# Side-chain swaps in a minibinder against an Eggerthellaceae oxidoreductase

The target is an oxidoreductase from Eggerthellaceae, or possibly one domain of it.

Target sequence: MENIGMLIDYEWCSGCHSCEVACQMEHGLPVGQTGISVHTVGPWEIAEDNWQYTHLALPTKQCTGCVTRRAKGKLASCAHHCQSKCLQVGPLEDLMAELSNKPSQALFFIQQL

Starting binder: SRRELKEAEKAIIESLIELHRRLSNILVDLMEGKEPSEEIIEVRKEVRRIRRRIKRTSSSGRRIILLMENIYTILTIIQMVLQQN

Backbone model:
């Protein structure tokens, strides 16, 4: 099995849900299922003038890594349709090379099978 | 020996990769409404154990540093999700 990752810069995620729809259309998934899920945490006030309000794009167990699209040299469907360009999907080693010290960047592992 | 040191670093990297799989699965479970409290506790123990191993072996390769930073970022995300009530 090959290690696939998803690198997300959630500082720029607007919470638009386009990645969810793109995944559903690419993979023929039924309503209510998707390989990437966007969740809004908050809003609530942590302290005076300090709010928790974040959009989290997270892979689900249904993420395949879009191996068929990527084998053709195309971006994963979710990354292709992300207008904020905050998503990357690919071999884990390549994504680890893209890691930086940005505070809002996270690399997730995609479980395949 | 140098071979033994490289094997120790490889073992640390493999352990860090496995921790990332466990953390990713915890997040998926949380978002599905599950409560993986025992797995969160066990993963936090393993992070402390590996951090001590890294310090003990003076492991400072770039991959080890970045993987550890990523683990702490994912733990922060888990805490953020847990506070969502």
């Amino acid at each position: 099995m090959e290690n696939i990752g998803m690198l997300i810069d959630y500082e720029w995620c607007s919470g638009c849900h386009s990645c969810e729809v793109a995944c559903q259309m690419e993979h023929g998934l039924p309503v209510g299922q998707t390989g990437i899920s966007v969740h809004t945490v908050g809003p609530w006030e942590i302290a005076e003038d300090n709010w928790q309000y974040t959009h989290l794009a997270l892979p689900t167990k249904q993420c395949t890594g879009c191996v068929t699209r990527r084998a053709k040299g195309k971006l994963a469907s979710c990354a292709h349709h992300c207008q904020s360009k905050c998503l990357q999907v690919g071999p884990l080693e390549d994504l680890m090379a893209e890691l930086s010290n940005k505070p809002s960047q996270a690399l997730f592992f995609i479980q395949q099978l | 020996s140098r071979r033994e040191l490289k094997e120790a670093e490889k073992a640390i990297i493999e352990s860090l990769i496995e921790l990332h799989r466990r953390l990713s699965n915890i997040l998926v479970d949380l978002m599905e409404g599950k409560e993986p409290s025992e797995e969160i506790i066990e993963v936090r123990k393993e992070v402390r154990r590996i951090r001590r191993r890294i310090k003990r072996t003076s492991s400072s390769g770039r991959r080890i540093i970045l993987l550890m930073e990523n683990i702490y970022t994912i733990l922060t995300i888990i805490q953020m999700v847990l506070q969502q009530n």

Nothing here is measured in a laboratory: every structure and every effect is a computed prediction.

## 1. S24D and M80V

In the starting binder, S24 on helix 1 hydrogen-bonds to the backbone of target F109, and M80 on helix 3 rests against target Q52. Swapping them for aspartate and valine is expected to hurt, so the starting design remains the current lead. The candidate cannot be placed reliably on the target. A negative charge beside the backbone or a shorter reach at position 80 could be responsible, but the two effects cannot be separated.

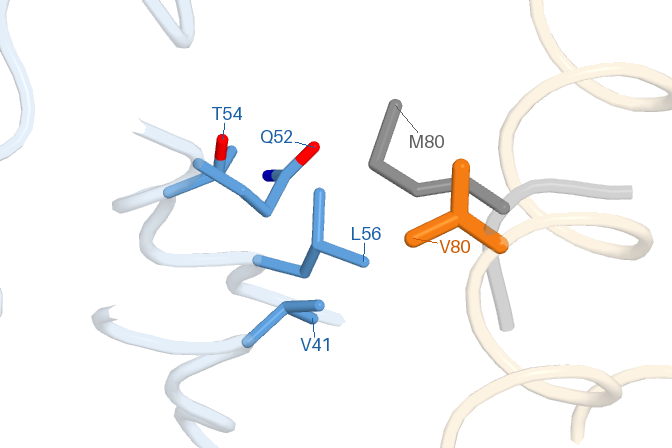
M80V near target V41, Q52, T54 and L56, with the old side chain gray, the new one orange and target residues blue. Throughout, dashed lines are the polar contacts of just the one model drawn; the discussion ignores those that don't recur across predictions.

## 2. V28I and N70A

Binder V28 lies against target K61, while N70 touches target L107 and hydrogen-bonds to its backbone. With isoleucine and alanine in their places, computed binding goes down sharply, and both swaps are dropped. No dependable binding arrangement emerges. Alanine cannot form a side-chain hydrogen bond, which is a plausible cause, although the isoleucine may contribute.

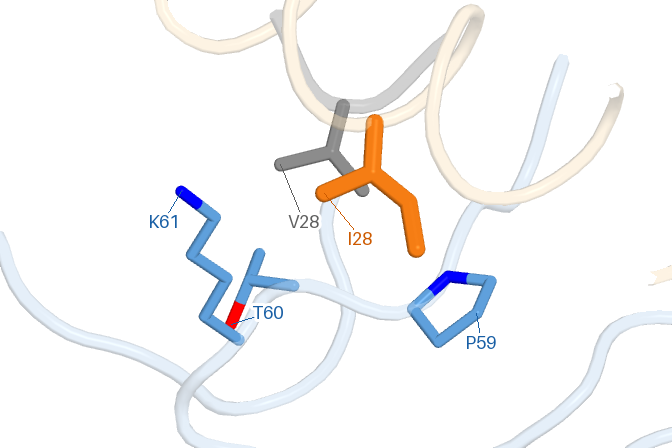
V28I beside target P59, T60 and K61.

## 3. R62L and Q83I

This candidate makes two peripheral binder residues hydrophobic: R62, which grazes target A97 and L99, and Q83, which grazes target W44. The calculation disfavors the pair, and the lead is unchanged. Neither new side chain finds a lasting partner. Elsewhere, binder N25 gains a hydrogen bond to target Q111 and binder N70 meets target A106, so the contacts do not explain the decline.

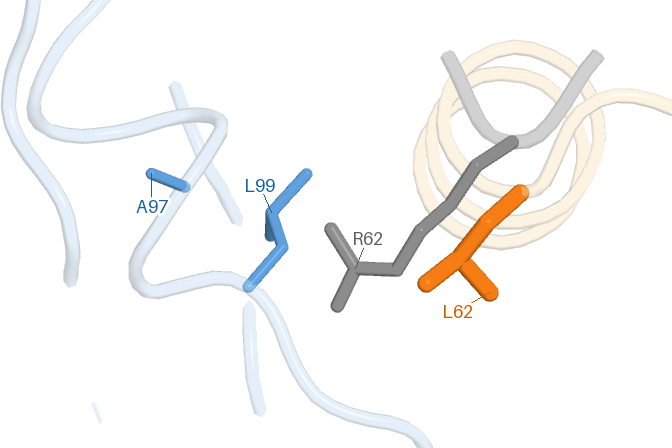
R62L with target A97 and L99.

## 4. L67M

Binder L67, which leans on target M96, becomes methionine. Predicted affinity is essentially unchanged, and leucine stays. The methionine touches the same partner, suggesting that either medium-sized hydrophobic side chain can cover this spot.

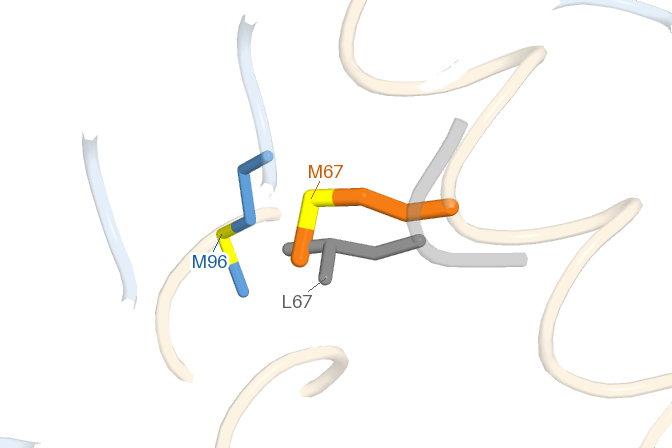
L67M next to target M96.

## 5. I77K and N85R

Positive charges replace binder I77, which sits against target Y10 and L56, and the terminal N85, which has no regular partner. The combination is predicted to be damaging and is set aside. Its position on the target is too uncertain for contacts to be read. Putting lysine against an aromatic and aliphatic patch probably costs the charge some of its hydration, though an effect of the arginine cannot be excluded.

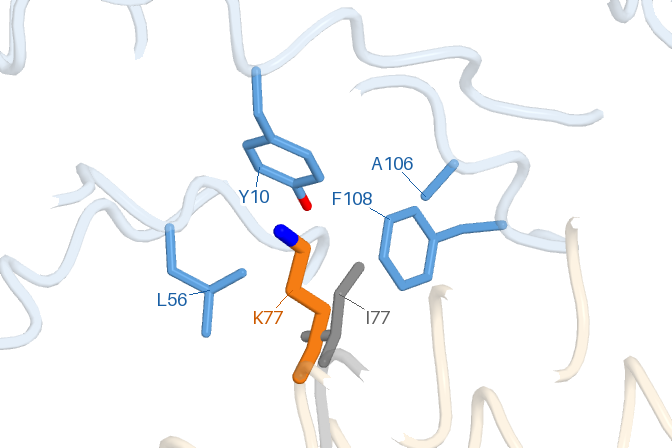
I77K among target Y10, L56, A106 and F108.

## 6. V28F

Binder V28, whose packing partner is target K61, is swapped for phenylalanine. Computed binding goes up, and this candidate becomes the current lead. The ring spans target P59, T60 and K61. The likely benefit is broader coverage, since proline and the hydrocarbon stem of lysine offer nonpolar surface that valine is too short to span.

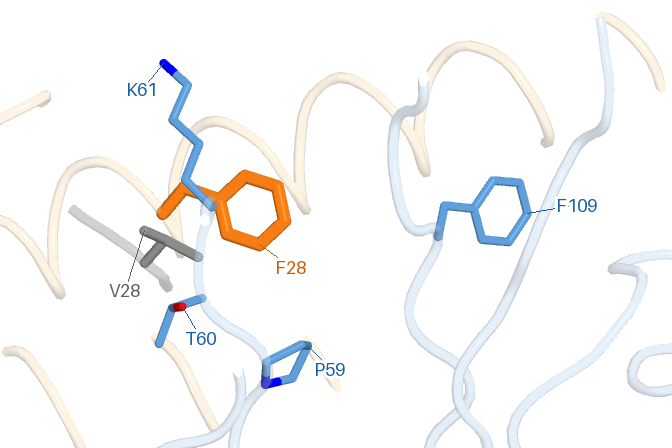
V28F with target P59, T60, K61 and F109.

## 7. F28R

Arginine now replaces binder F28 on target P59, T60 and K61. Predicted affinity is lower, so phenylalanine is retained. R28 touches the same residues and adds a hydrogen bond to the backbone of target F109, while binder R63 picks up target M96. These additions may fail to repay the cost of partly burying a positive charge near target K61.

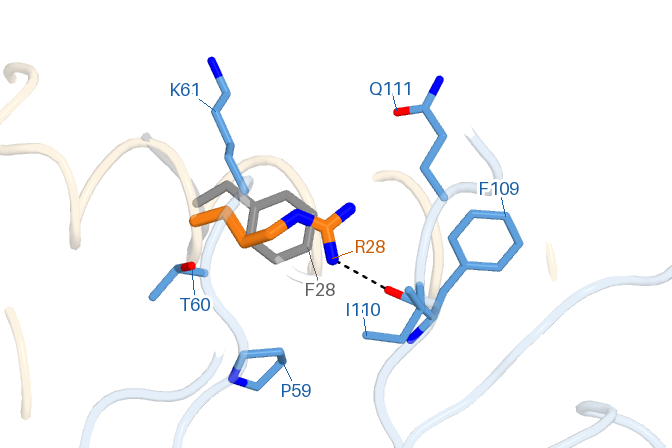
F28R with target P59, T60, K61 and the stretch from F109 to Q111.

## 8. E32R and Q84F

In the current lead, binder E32 only brushes target K61, and Q84 rests on target V41. Changing them to arginine and phenylalanine is expected to hurt badly, and neither swap is kept. The prediction yields no trustworthy complex. Arginine may repel target K61, or the rigid ring may fit poorly near target V41; this candidate cannot distinguish the two.

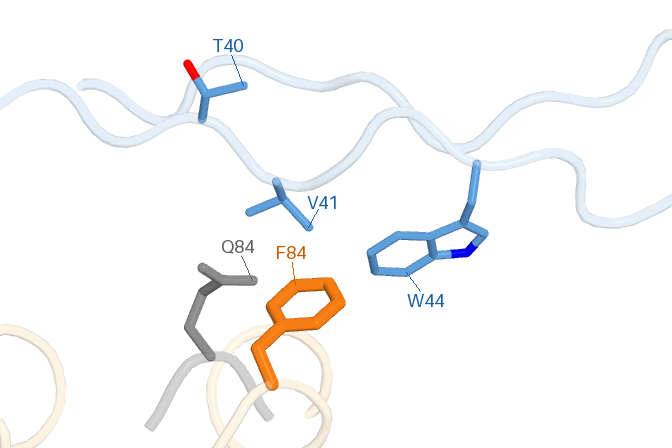
Q84F near target T40, V41 and W44.

## 9. E69R

Binder E69, on helix 3, makes no consistent contact with the target. Swapping it for arginine is favored by the calculation, and the current lead now carries V28F and E69R. R69 hydrogen-bonds to the backbone of target S100, K102 and Q105 and lies along N101, K102 and P103. Binder I17 and R63 also gain contact with target M96, and binder M31 with target T60. Arginine probably suits this loop because it has a long reach and can donate hydrogen bonds to backbone carbonyls, which glutamate cannot.

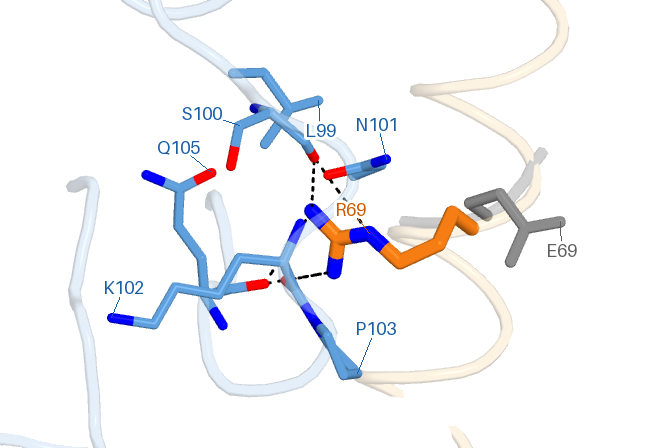
E69R beside target L99 through P103 and Q105.

## 10. N70S

Serine takes the place of binder N70, which touches target L99 and L107 and hydrogen-bonds to the L107 backbone. The swap is predicted to be tolerated, with no clear gain, so asparagine remains. S70 preserves the hydrogen bond but gives up the packing. Binder helix 1 gains contacts with target L107 and F109, while losses include the bond from binder R69 to target S100. The hydrogen bond at position 70 may matter more than the bulk.

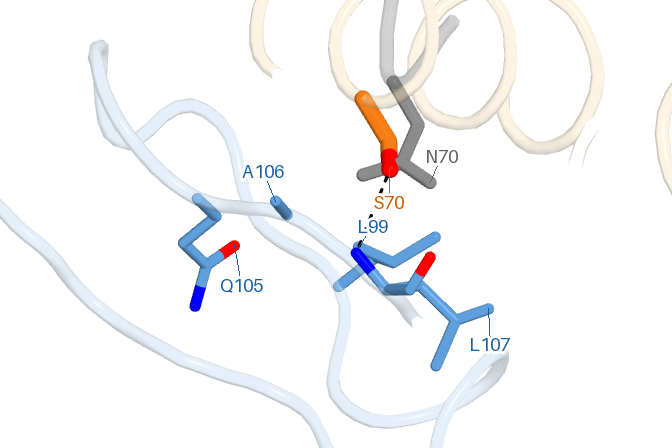
N70S with target L99, Q105, A106 and L107.

## 11. N70Q

The same binder asparagine, set against target L99 and L107, is lengthened by one methylene group. Predicted affinity is much lower, and the lead keeps N70. Locally, glutamine looks well connected, touching target L99, A106 and L107 and bonding to the backbone of Q105 and L107. Binder H20 and R21 also gain contacts, but binder I17 loses target M96, and binder F28 and M31 lose target T60. One reading is that this site accommodates short polar side chains, whereas a longer one shifts the binder and disturbs packing elsewhere.

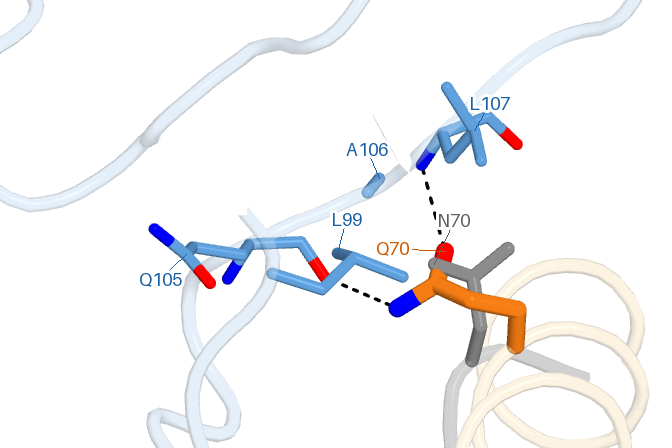
N70Q with target L99, Q105, A106 and L107.

## 12. I74T

Binder I74 lies against target F108 and is swapped for threonine. Computed binding falls, so isoleucine is kept. T74 no longer engages target F108 and only skims L107. The smaller, more polar side chain presumably leaves the aromatic ring less well covered.

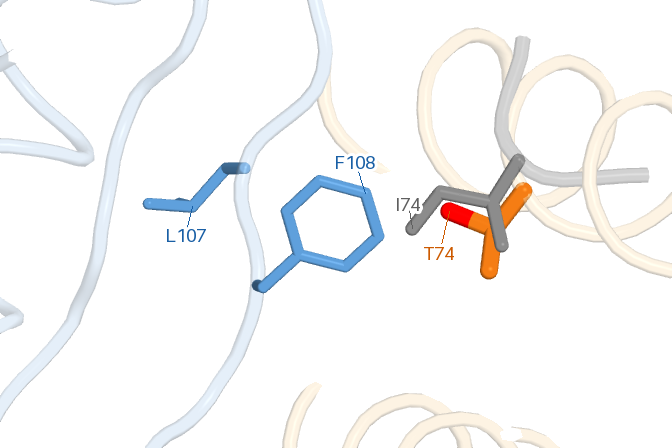
I74T beside target L107 and F108.

## 13. S24T and L27A

Binder S24, bonded to the backbone of target F109, becomes threonine, and L27, resting on target L58 and F108, becomes alanine. Together they are predicted to be advantageous, and both enter the current lead. T24 retains the hydrogen bond and adds packing against target F109, while A27 makes only glancing contact with target L58, P59 and F108. Binder M80 gains target T54, and binder I17 loses target M96. The added methyl group may improve the fit, or the smaller residue may let the helices settle differently; neither swap is tested alone.

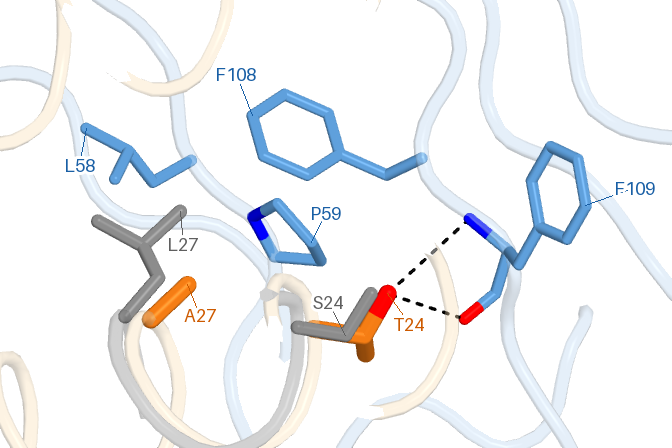
S24T and L27A with target L58, P59, F108 and F109.

## 14. Q84N

Binder Q84 hydrogen-bonds to the backbone of target T40 and touches V41. Shortening it to asparagine leaves computed binding about level, and glutamine stays. N84 makes both interactions, which suggests some latitude in length at the end of helix 3.

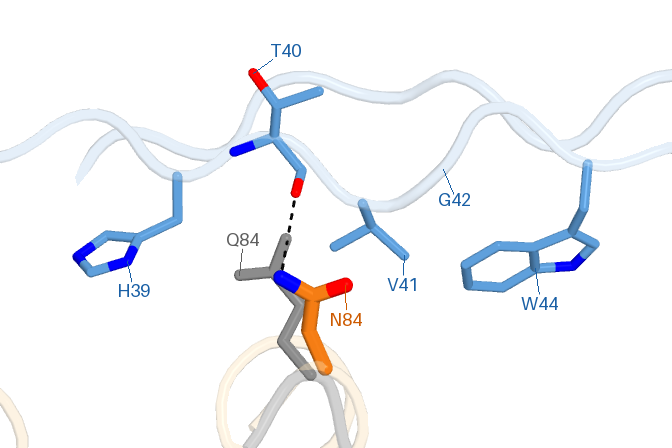
Q84N near target H39, T40, V41, G42 and W44.

## 15. Q84M

Methionine replaces the same binder glutamine beside target T40 and V41. The calculation shows no real preference, and the lead is unchanged. M84 lacks the hydrogen bond but lies along target H39, T40 and V41, so wider packing may compensate.

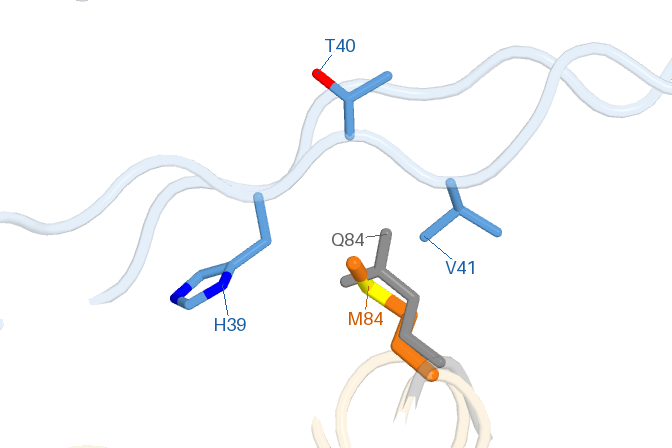
Q84M alongside target H39, T40 and V41.

## 16. F28M

Binder F28, covering target P59, T60 and K61, is swapped for methionine. This is expected neither to help nor to hurt, so phenylalanine remains. M28 covers the same residues. Among other adjustments, binder D29 forms a salt bridge with target K61, and binder M31 loses target H39. Taken with valine and arginine, the result points to a preference for a large, uncharged side chain, with no need for a ring.

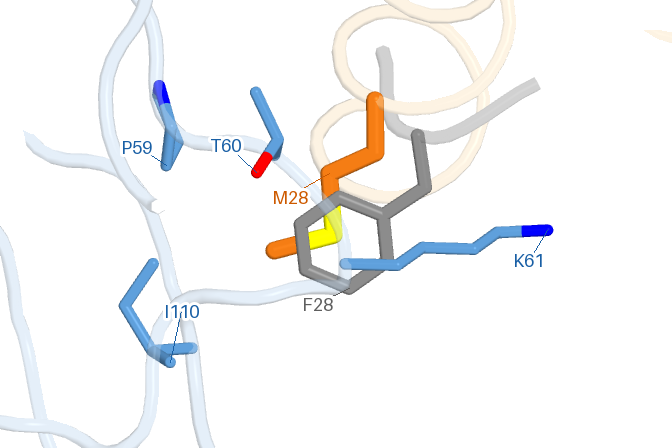
F28M with target P59, T60, K61 and I110.

## What this target wants from a binder

The best design overall is candidate 13, which carries S24T, L27A, V28F and E69R. The calculation strongly favors it over the starting binder and models its interface with confidence.

Final binder: SRRELKEAEKAIIESLIELHRRLTNIAFDLMEGKEPSEEIIEVRKEVRRIRRRIKRTSSSGRRIILLMRNIYTILTIIQMVLQQN

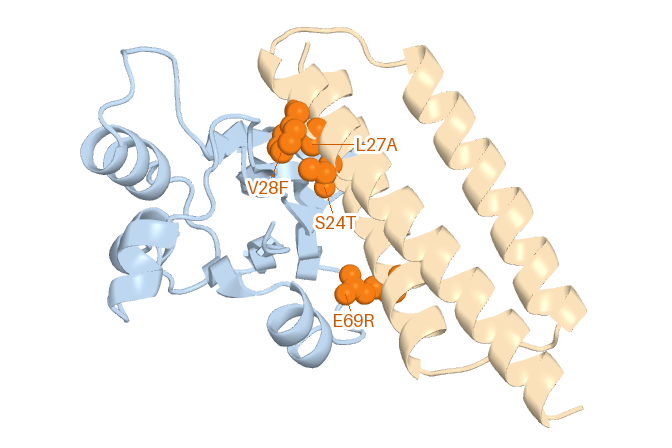
The final complex, with the target pale blue, the binder pale orange and side chains that differ from the start as orange spheres.

The predictions favor a binder that combines hydrogen bonds to the target's backbone with nonpolar packing. Arginine at binder position 69 reaches the backbone between target S100 and Q105. Position 70 suits a short polar residue, asparagine or serine, bonded to target L107. Threonine at 24 bonds to target F109 and is favored together with alanine at 27.

For packing, the predictions favor phenylalanine or methionine at binder position 28, over target P59 to K61, and isoleucine at 74, against target F108. Leucine or methionine at 67 serves for target M96. Binder I77 and M80 cover the patch around target L56, although neither is tested alone. Position 84 accepts glutamine, asparagine or methionine.

The single swaps to avoid, by these predictions, are arginine at 28, glutamine at 70 and threonine at 74. The pairs S24D with M80V, V28I with N70A, R62L with Q83I, I77K with N85R, and E32R with Q84F are also disfavored, with the blame unresolved within each. Added contacts appear to raise predicted affinity only when the side chain's size and charge also suit the site.